Recognition of a tyrosine phosphatase domain by a helical minibinder

A surface that mixes carboxylates, exposed backbone and hydrophobic side chains poses a chemical problem: a partner must cover the oily parts while compensating the polar groups for the water they lose. Here a 63-residue minibinder faced such a site on a tyrosine specific protein phosphatases domain-containing protein. All structures and binding outcomes were computed, and none was measured.

Target sequence: MSDNIISIIDLNSNLDETYERLKPKKHNIYWNVLDCYSVQDYKPITNNALLIRMLEPIRGNKCYDLDIKNINLYKEVVCIRCDDIEKQIQEQTILFNDNHAKQIQTTLYNNYDEIVVHCNAGISRSAGIMLAVAEYLNDTEMIDYINKCGFYMPNRYITKVLLNTLNKEVK

Starting binder: MTKKEIKAFLKKVPNRLKVLAEEALELLDEPAGEYQQYMLDKIEREAKKLNPSFAELIKEAKK

Each trial modified the incumbent, the best design so far, and its substitutions were carried forward only if they improved on it. Residues belong to the binder unless assigned to the target.

With phenylalanine in place of Lys12 and leucine in place of Arg16, predicted binding deteriorated sharply. Arg16 had paired with target Asp35 and hydrogen-bonded to the target backbone at Val33 and Gly122, which leucine's side chain could not do. Phe12 gave up a hydrogen bond to target Asn32, so either loss may have contributed.

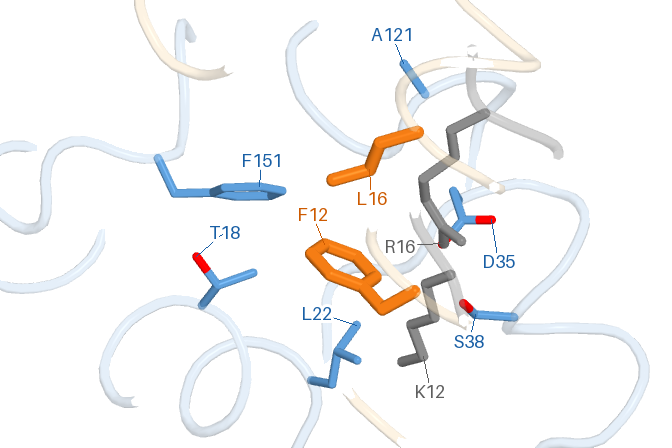
Phe12 and Leu16 (orange) replace lysine and arginine (gray, overlaid on the new pose) near target Leu22, Asp35 and Phe151 (blue). In every panel, a dashed line is a polar contact in that particular model; some don't hold up in repeat predictions, and the text doesn't count them.

Valine in place of Leu10, phenylalanine for Leu20, aspartate for Tyr38 and lysine for Phe54 strongly disfavored modelled binding. No reliable complex emerged. Tyr38 had rested against target Ile85 and Ile89, probably poor neighbors for a carboxylate, although its role was not isolated.

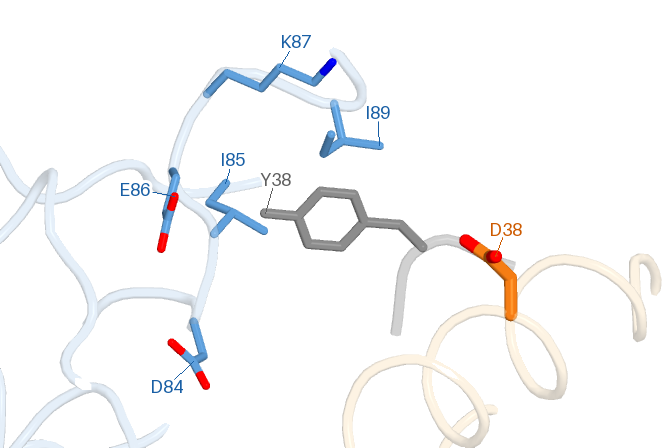
Aspartate replaces Tyr38, overlaid on the earlier pose near target Ile85, Glu86 and Ile89.

Checked in silico, threonine in place of Ile43 and glutamine in place of Lys63 looked like an upgrade, and both were kept. The binder shifted, but neither position touched the target steadily before or after, leaving the gain unexplained.

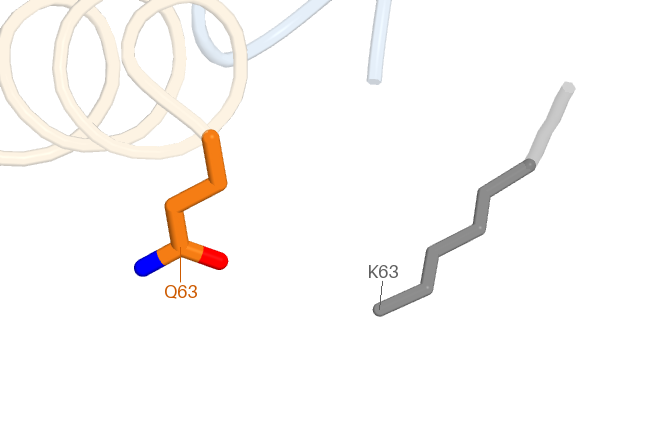
Glutamine replaces Lys63, with no target residue close enough to draw.

With lysine in place of Arg16 and asparagine in place of Glu23, the binder was predicted to match the incumbent. Lysine still bonded to the target backbone, now at Ala121 and Gly122, and asparagine kept the hydrogen bond to target Asn120, apparently preserving both roles.

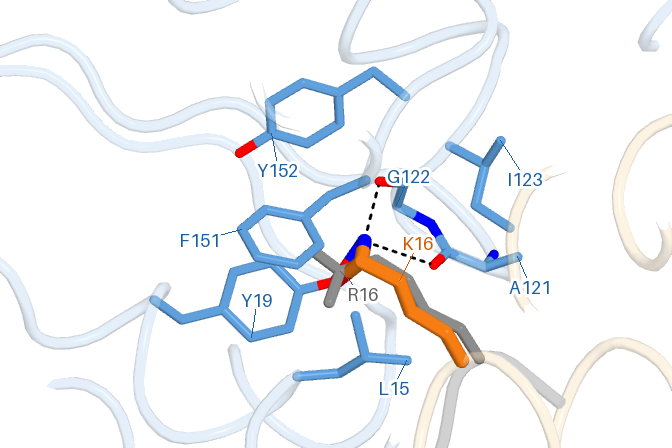
Lysine replaces Arg16 near target Ala121, Gly122 and Ile123.

Computed affinity was maintained with lysine in place of Pro14 and glutamine in place of Glu46. Glutamine removed a negative charge beside target Asp84 and still lay against target Ile123 and Met153. Position 14 lost contact with target Asn12, perhaps offsetting any relief.

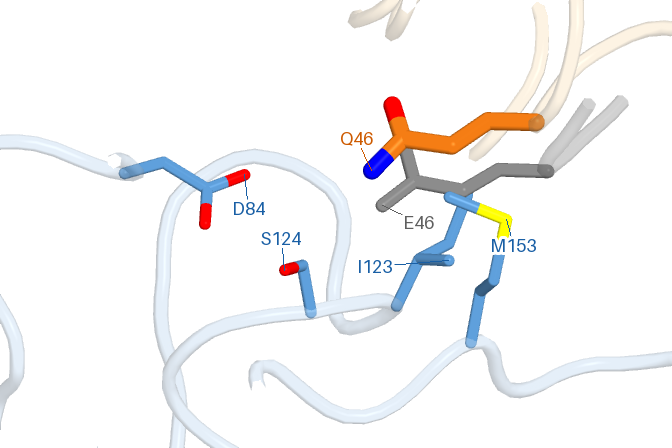
Glutamine replaces Glu46 near target Asp84, Ile123 and Met153.

Predicted binding remained comparable with glutamine in place of Lys12 and tyrosine in place of Arg16. Tyrosine gave up arginine's backbone bonds but stayed against target Phe151. New contacts in the shifted complex, including a hydrogen bond from Tyr35 to target Asp83, may have compensated.

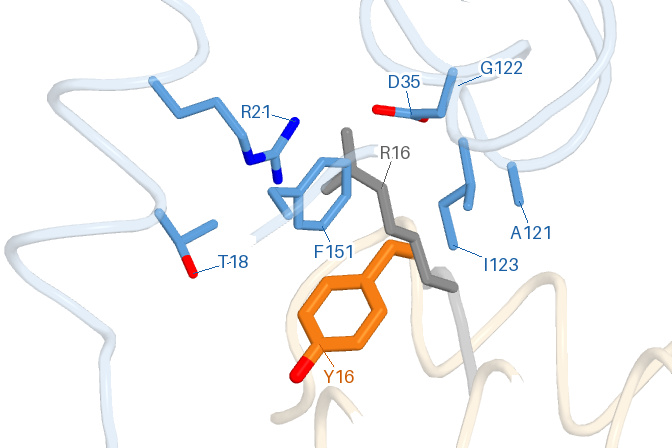
Tyrosine replaces Arg16 near target Asp35, Gly122 and Phe151.

Glycine in place of Arg16, aspartate for Val19 and asparagine for Tyr35 heavily disfavored predicted binding. The binder could not be placed reliably. Val19 had fitted against target Tyr37, Asn120 and Ala121, and Tyr35 against target Ile89, Gln90 and Thr93, so both helices probably lost support.

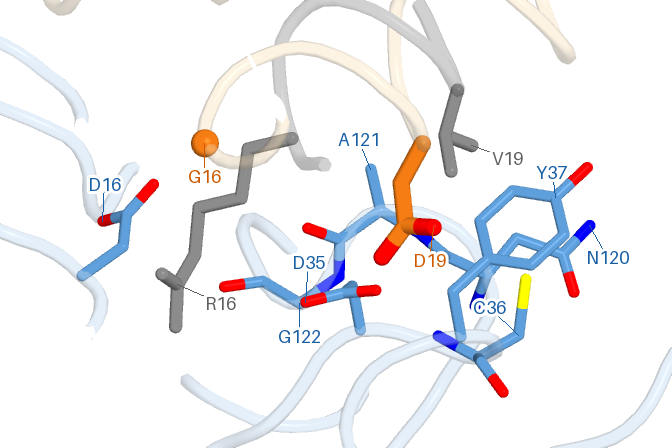
Glycine and aspartate replace Arg16 and Val19, overlaid on the earlier pose near target Asp35, Tyr37 and Ala121.

In silico, glutamate in place of Val19, glycine for Glu34 and histidine for Tyr38 looked like a severe downgrade. Again no dependable structure resulted. Burying a charge at valine's site may have been costly, as may altering the residues that had covered target Ile89.

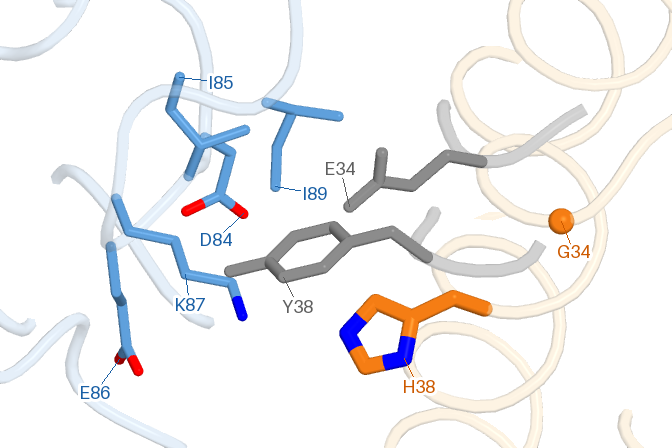
Histidine and glycine replace Tyr38 and Glu34, overlaid on the earlier pose near target Ile85 and Ile89.

With alanine in place of Pro14, arginine for Lys42 and lysine for Glu46, the binder was predicted to outperform the incumbent, and it took over. Arg42 bridged to both Asp84 and Glu86 of the target, where lysine had paired only with the former. Lys46 turned a repulsion with target Asp84 into a salt bridge. Better charge matching was the likely shared benefit.

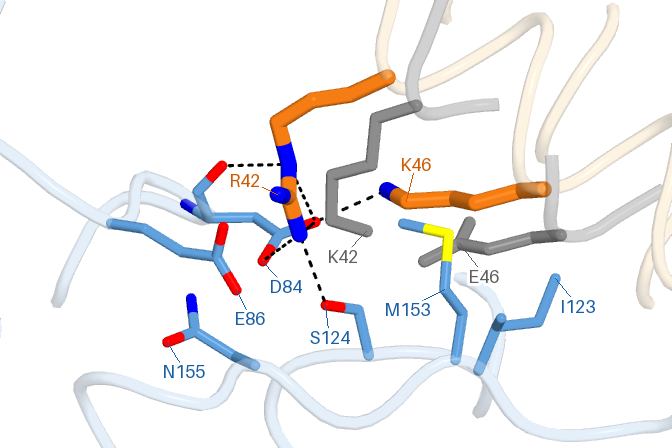
Arginine and lysine replace Lys42 and Glu46 near target Asp84, Glu86 and Met153.

Expected affinity held level with tyrosine in place of Arg42 and methionine in place of Ser53. Tyrosine surrendered the salt bridges but lay along the same target loop, hydrogen-bonding to its Glu86. Methionine added contact with target Ile9 and Gly150, so packing may have stood in for charge pairing.

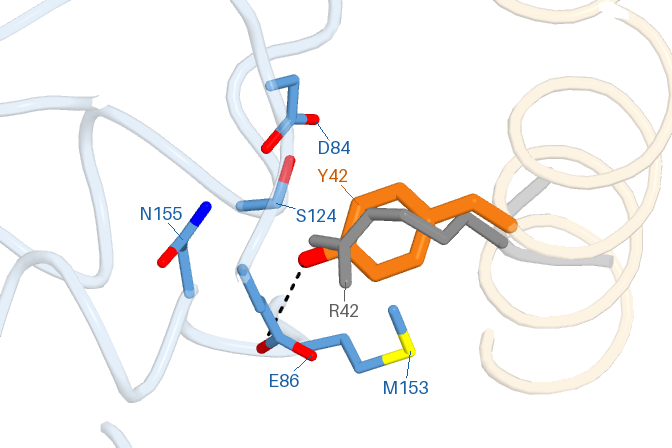
Tyrosine replaces Arg42 near target Asp84, Glu86 and Ser124.

Modelled binding deteriorated with proline in place of Arg16 and isoleucine in place of Glu23. Proline touched target Asp35 and Phe151 without arginine's polar bonds and may have distorted the helix. Isoleucine removed a like charge near target Glu56 but found no lasting partner.

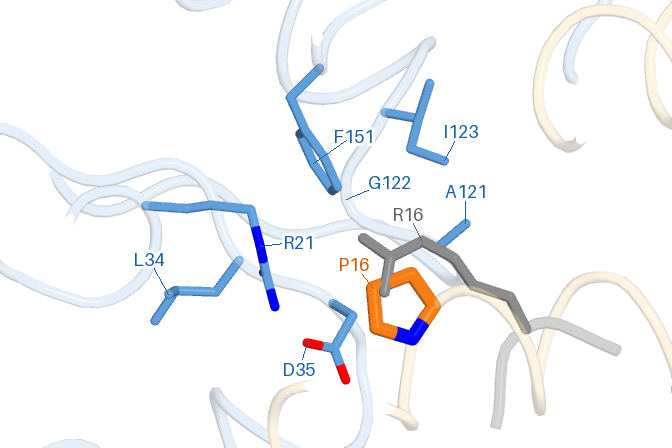
Proline replaces Arg16 near target Asp35 and Phe151.

Arginine in place of Phe9, isoleucine for Lys12, tyrosine for Arg16 and tryptophan for Glu26 disfavored predicted binding. Phenylalanine's packing largely vanished, as did hydrogen bonds to target Asn14 and Tyr64 and the salt bridge to target Asp35. Since Tyr16 had been tolerated earlier, the losses were probably cumulative.

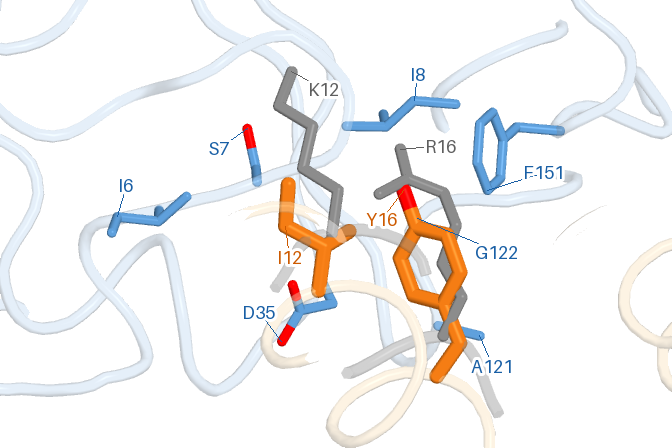
Tyrosine and isoleucine replace Arg16 and Lys12 near target Ile6, Asp35 and Phe151.

By computation, isoleucine in place of Lys4, methionine for Glu34 and asparagine for Tyr38 looked like a large downgrade. Asparagine still reached target Ile89, but lost tyrosine's contacts with target Ile85 and Lys87 and its bond to the backbone of target Glu86. The missing ring seemed the likeliest cause, since Met34 gained contact and position 4 stayed clear.

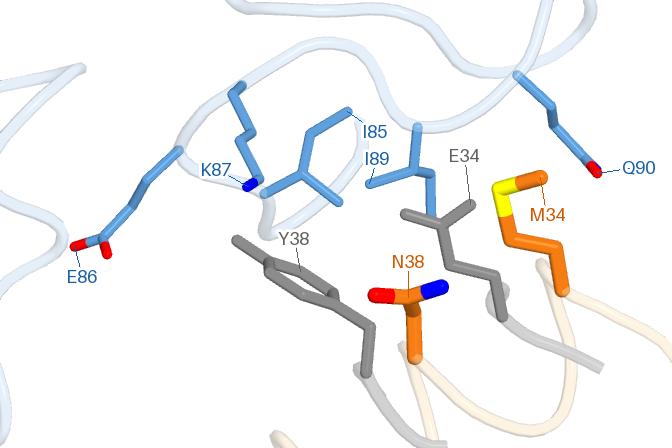
Asparagine and methionine replace Tyr38 and Glu34 near target Ile85, Glu86 and Ile89.

With glutamate in place of Lys4, glycine for Ala21, lysine for Arg42 and glutamate for Lys46, the binder was predicted to underperform the incumbent. The bridge to target Glu86 disappeared and the repulsion with target Asp84 returned, consistent with a role for charge. Glycine may also have loosened the first helix.

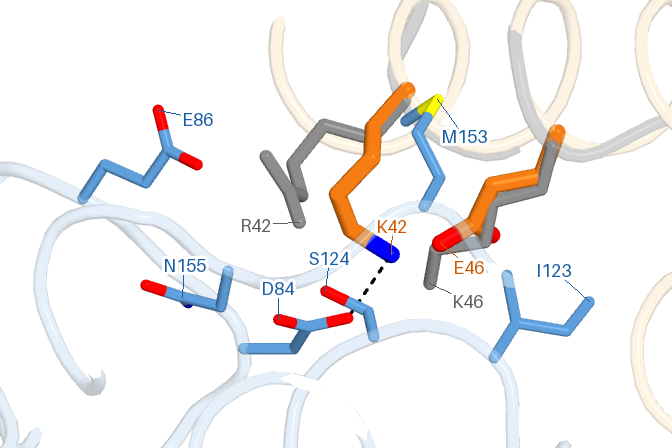
Lysine and glutamate replace Arg42 and Lys46 near target Asp84 and Glu86.

Computed affinity was maintained with lysine in place of Phe9, isoleucine for Lys12, leucine for Asn15 and arginine for Glu26. Arg26 gained a salt bridge to target Glu56, possibly balancing the hydrogen bonds lost from position 12 to target Asn14 and from position 15 to target Asp35 and Ser38.

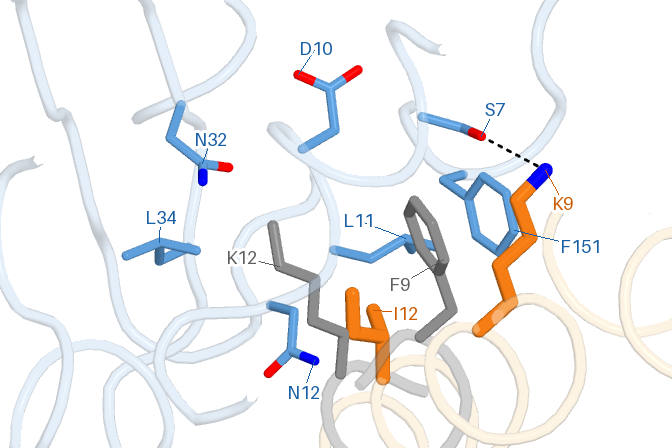
Lysine and isoleucine replace Phe9 and Lys12 near target Leu11 and Phe151.

Predicted binding improved with lysine in place of Phe9, leucine for Asn15, arginine for Glu26 and methionine for Lys46, and all were kept. Arg26 again paired with target Glu56. Methionine gave up the bridge to target Asp84 but offered a nonpolar chain to target Ile123 and Met153, while Lys12 now paired with target Glu20. Only Met46 and the retained Lys12 distinguished this variant from the preceding one, suggesting that either or both tipped the balance.

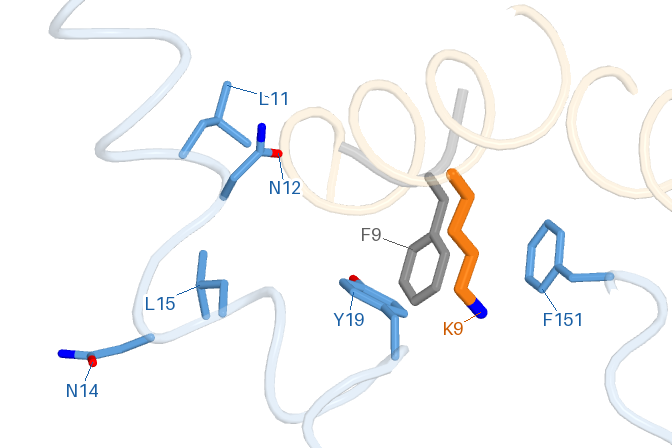
Lysine replaces Phe9 near target Leu11, Leu15 and Phe151.

Phenylalanine in place of Lys9, asparagine for Lys11 and lysine for Arg42 disfavored modelled binding. Local contacts explained little: Lys42 kept the salt bridges and Phe9 still met target Phe151. Farther away, Glu22 lost its hold on target Tyr64, and Tyr35 left target Ile89.

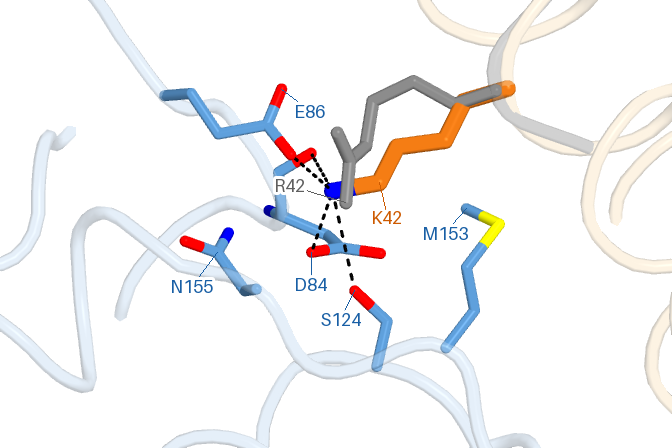
Lysine replaces Arg42 near target Asp84, Glu86 and Ser124.

Checked in silico, arginine in place of both Lys4 and Lys11, with alanine for Ser53, looked like an even trade. The arginines at most grazed the target. Alanine lost serine's hydrogen bond to the backbone of target Gly150, which appeared dispensable.

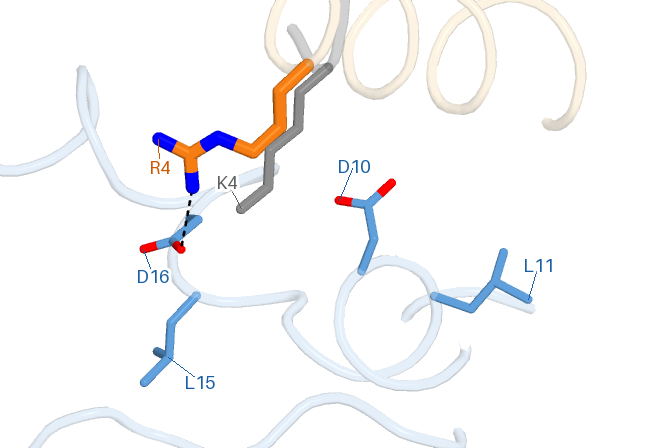
Arginine replaces Lys4 near target Asp10 and Asp16.

With threonine in place of Lys11, lysine for Arg26, glutamate for Tyr38 and arginine for Leu50, the binder was predicted to fall far below the incumbent. The bridge to target Glu56 broke, position 38 retained only its contact with target Ile89, and position 50 left target Ile123 and Phe151. Charged groups probably suited those hydrophobic patches poorly.

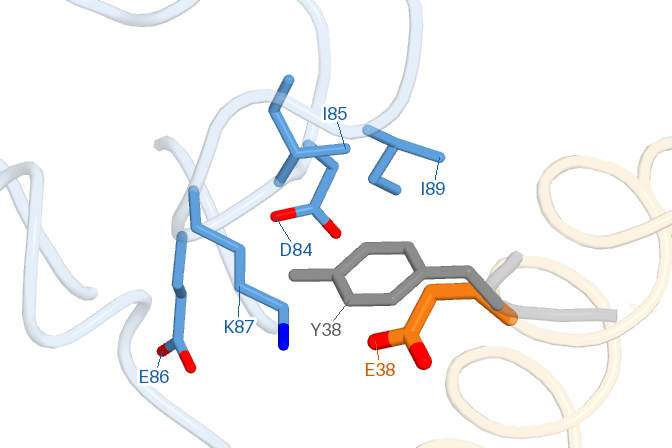
Glutamate replaces Tyr38 near target Ile85, Glu86 and Ile89.

The best design carried Lys9, Ala14, Leu15, Arg26, Arg42, Thr43, Met46 and Gln63, and was predicted to bind far better than the starting binder.

Final sequence: MTKKEIKAKLKKVALRLKVLAEEALRLLDEPAGEYQQYMLDRTERMAKKLNPSFAELIKEAKQ

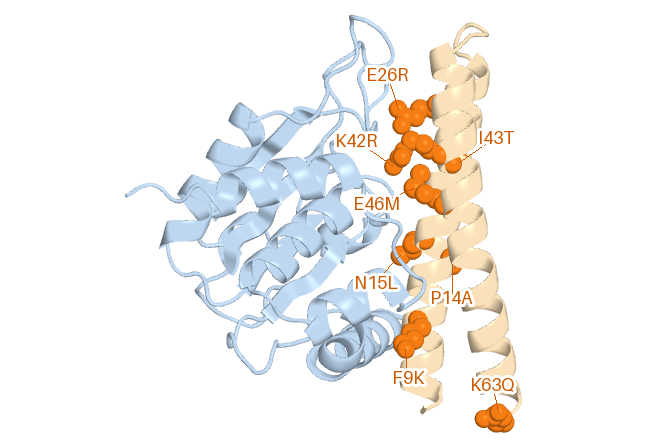
The final complex shows the target in pale blue, the binder in pale orange and the changed side chains as orange spheres.

The predictions favored a binder that covered the target's hydrophobic patches: a small nonpolar Val19 against target Tyr37 and Ala121, aromatic Tyr35 and Tyr38 around target Ile89, and Leu20, Met46 and Leu50 around target Ile123. Every variant that replaced Val19 or Tyr38 fared far worse, though always alongside other substitutions.

Around that core, they favored positive side chains facing carboxylates: Arg42 at target Asp84 and Glu86, Arg26 at target Glu56 and Lys12 at target Glu20. Arg16 served both target Asp35 and the nearby backbone, although lysine or tyrosine there, and tyrosine at position 42, were tolerated in some combinations. They disfavored combinations with acids at positions 19 or 38, a return to glutamate at 46, arginine at 50, or leucine, glycine or proline at 16.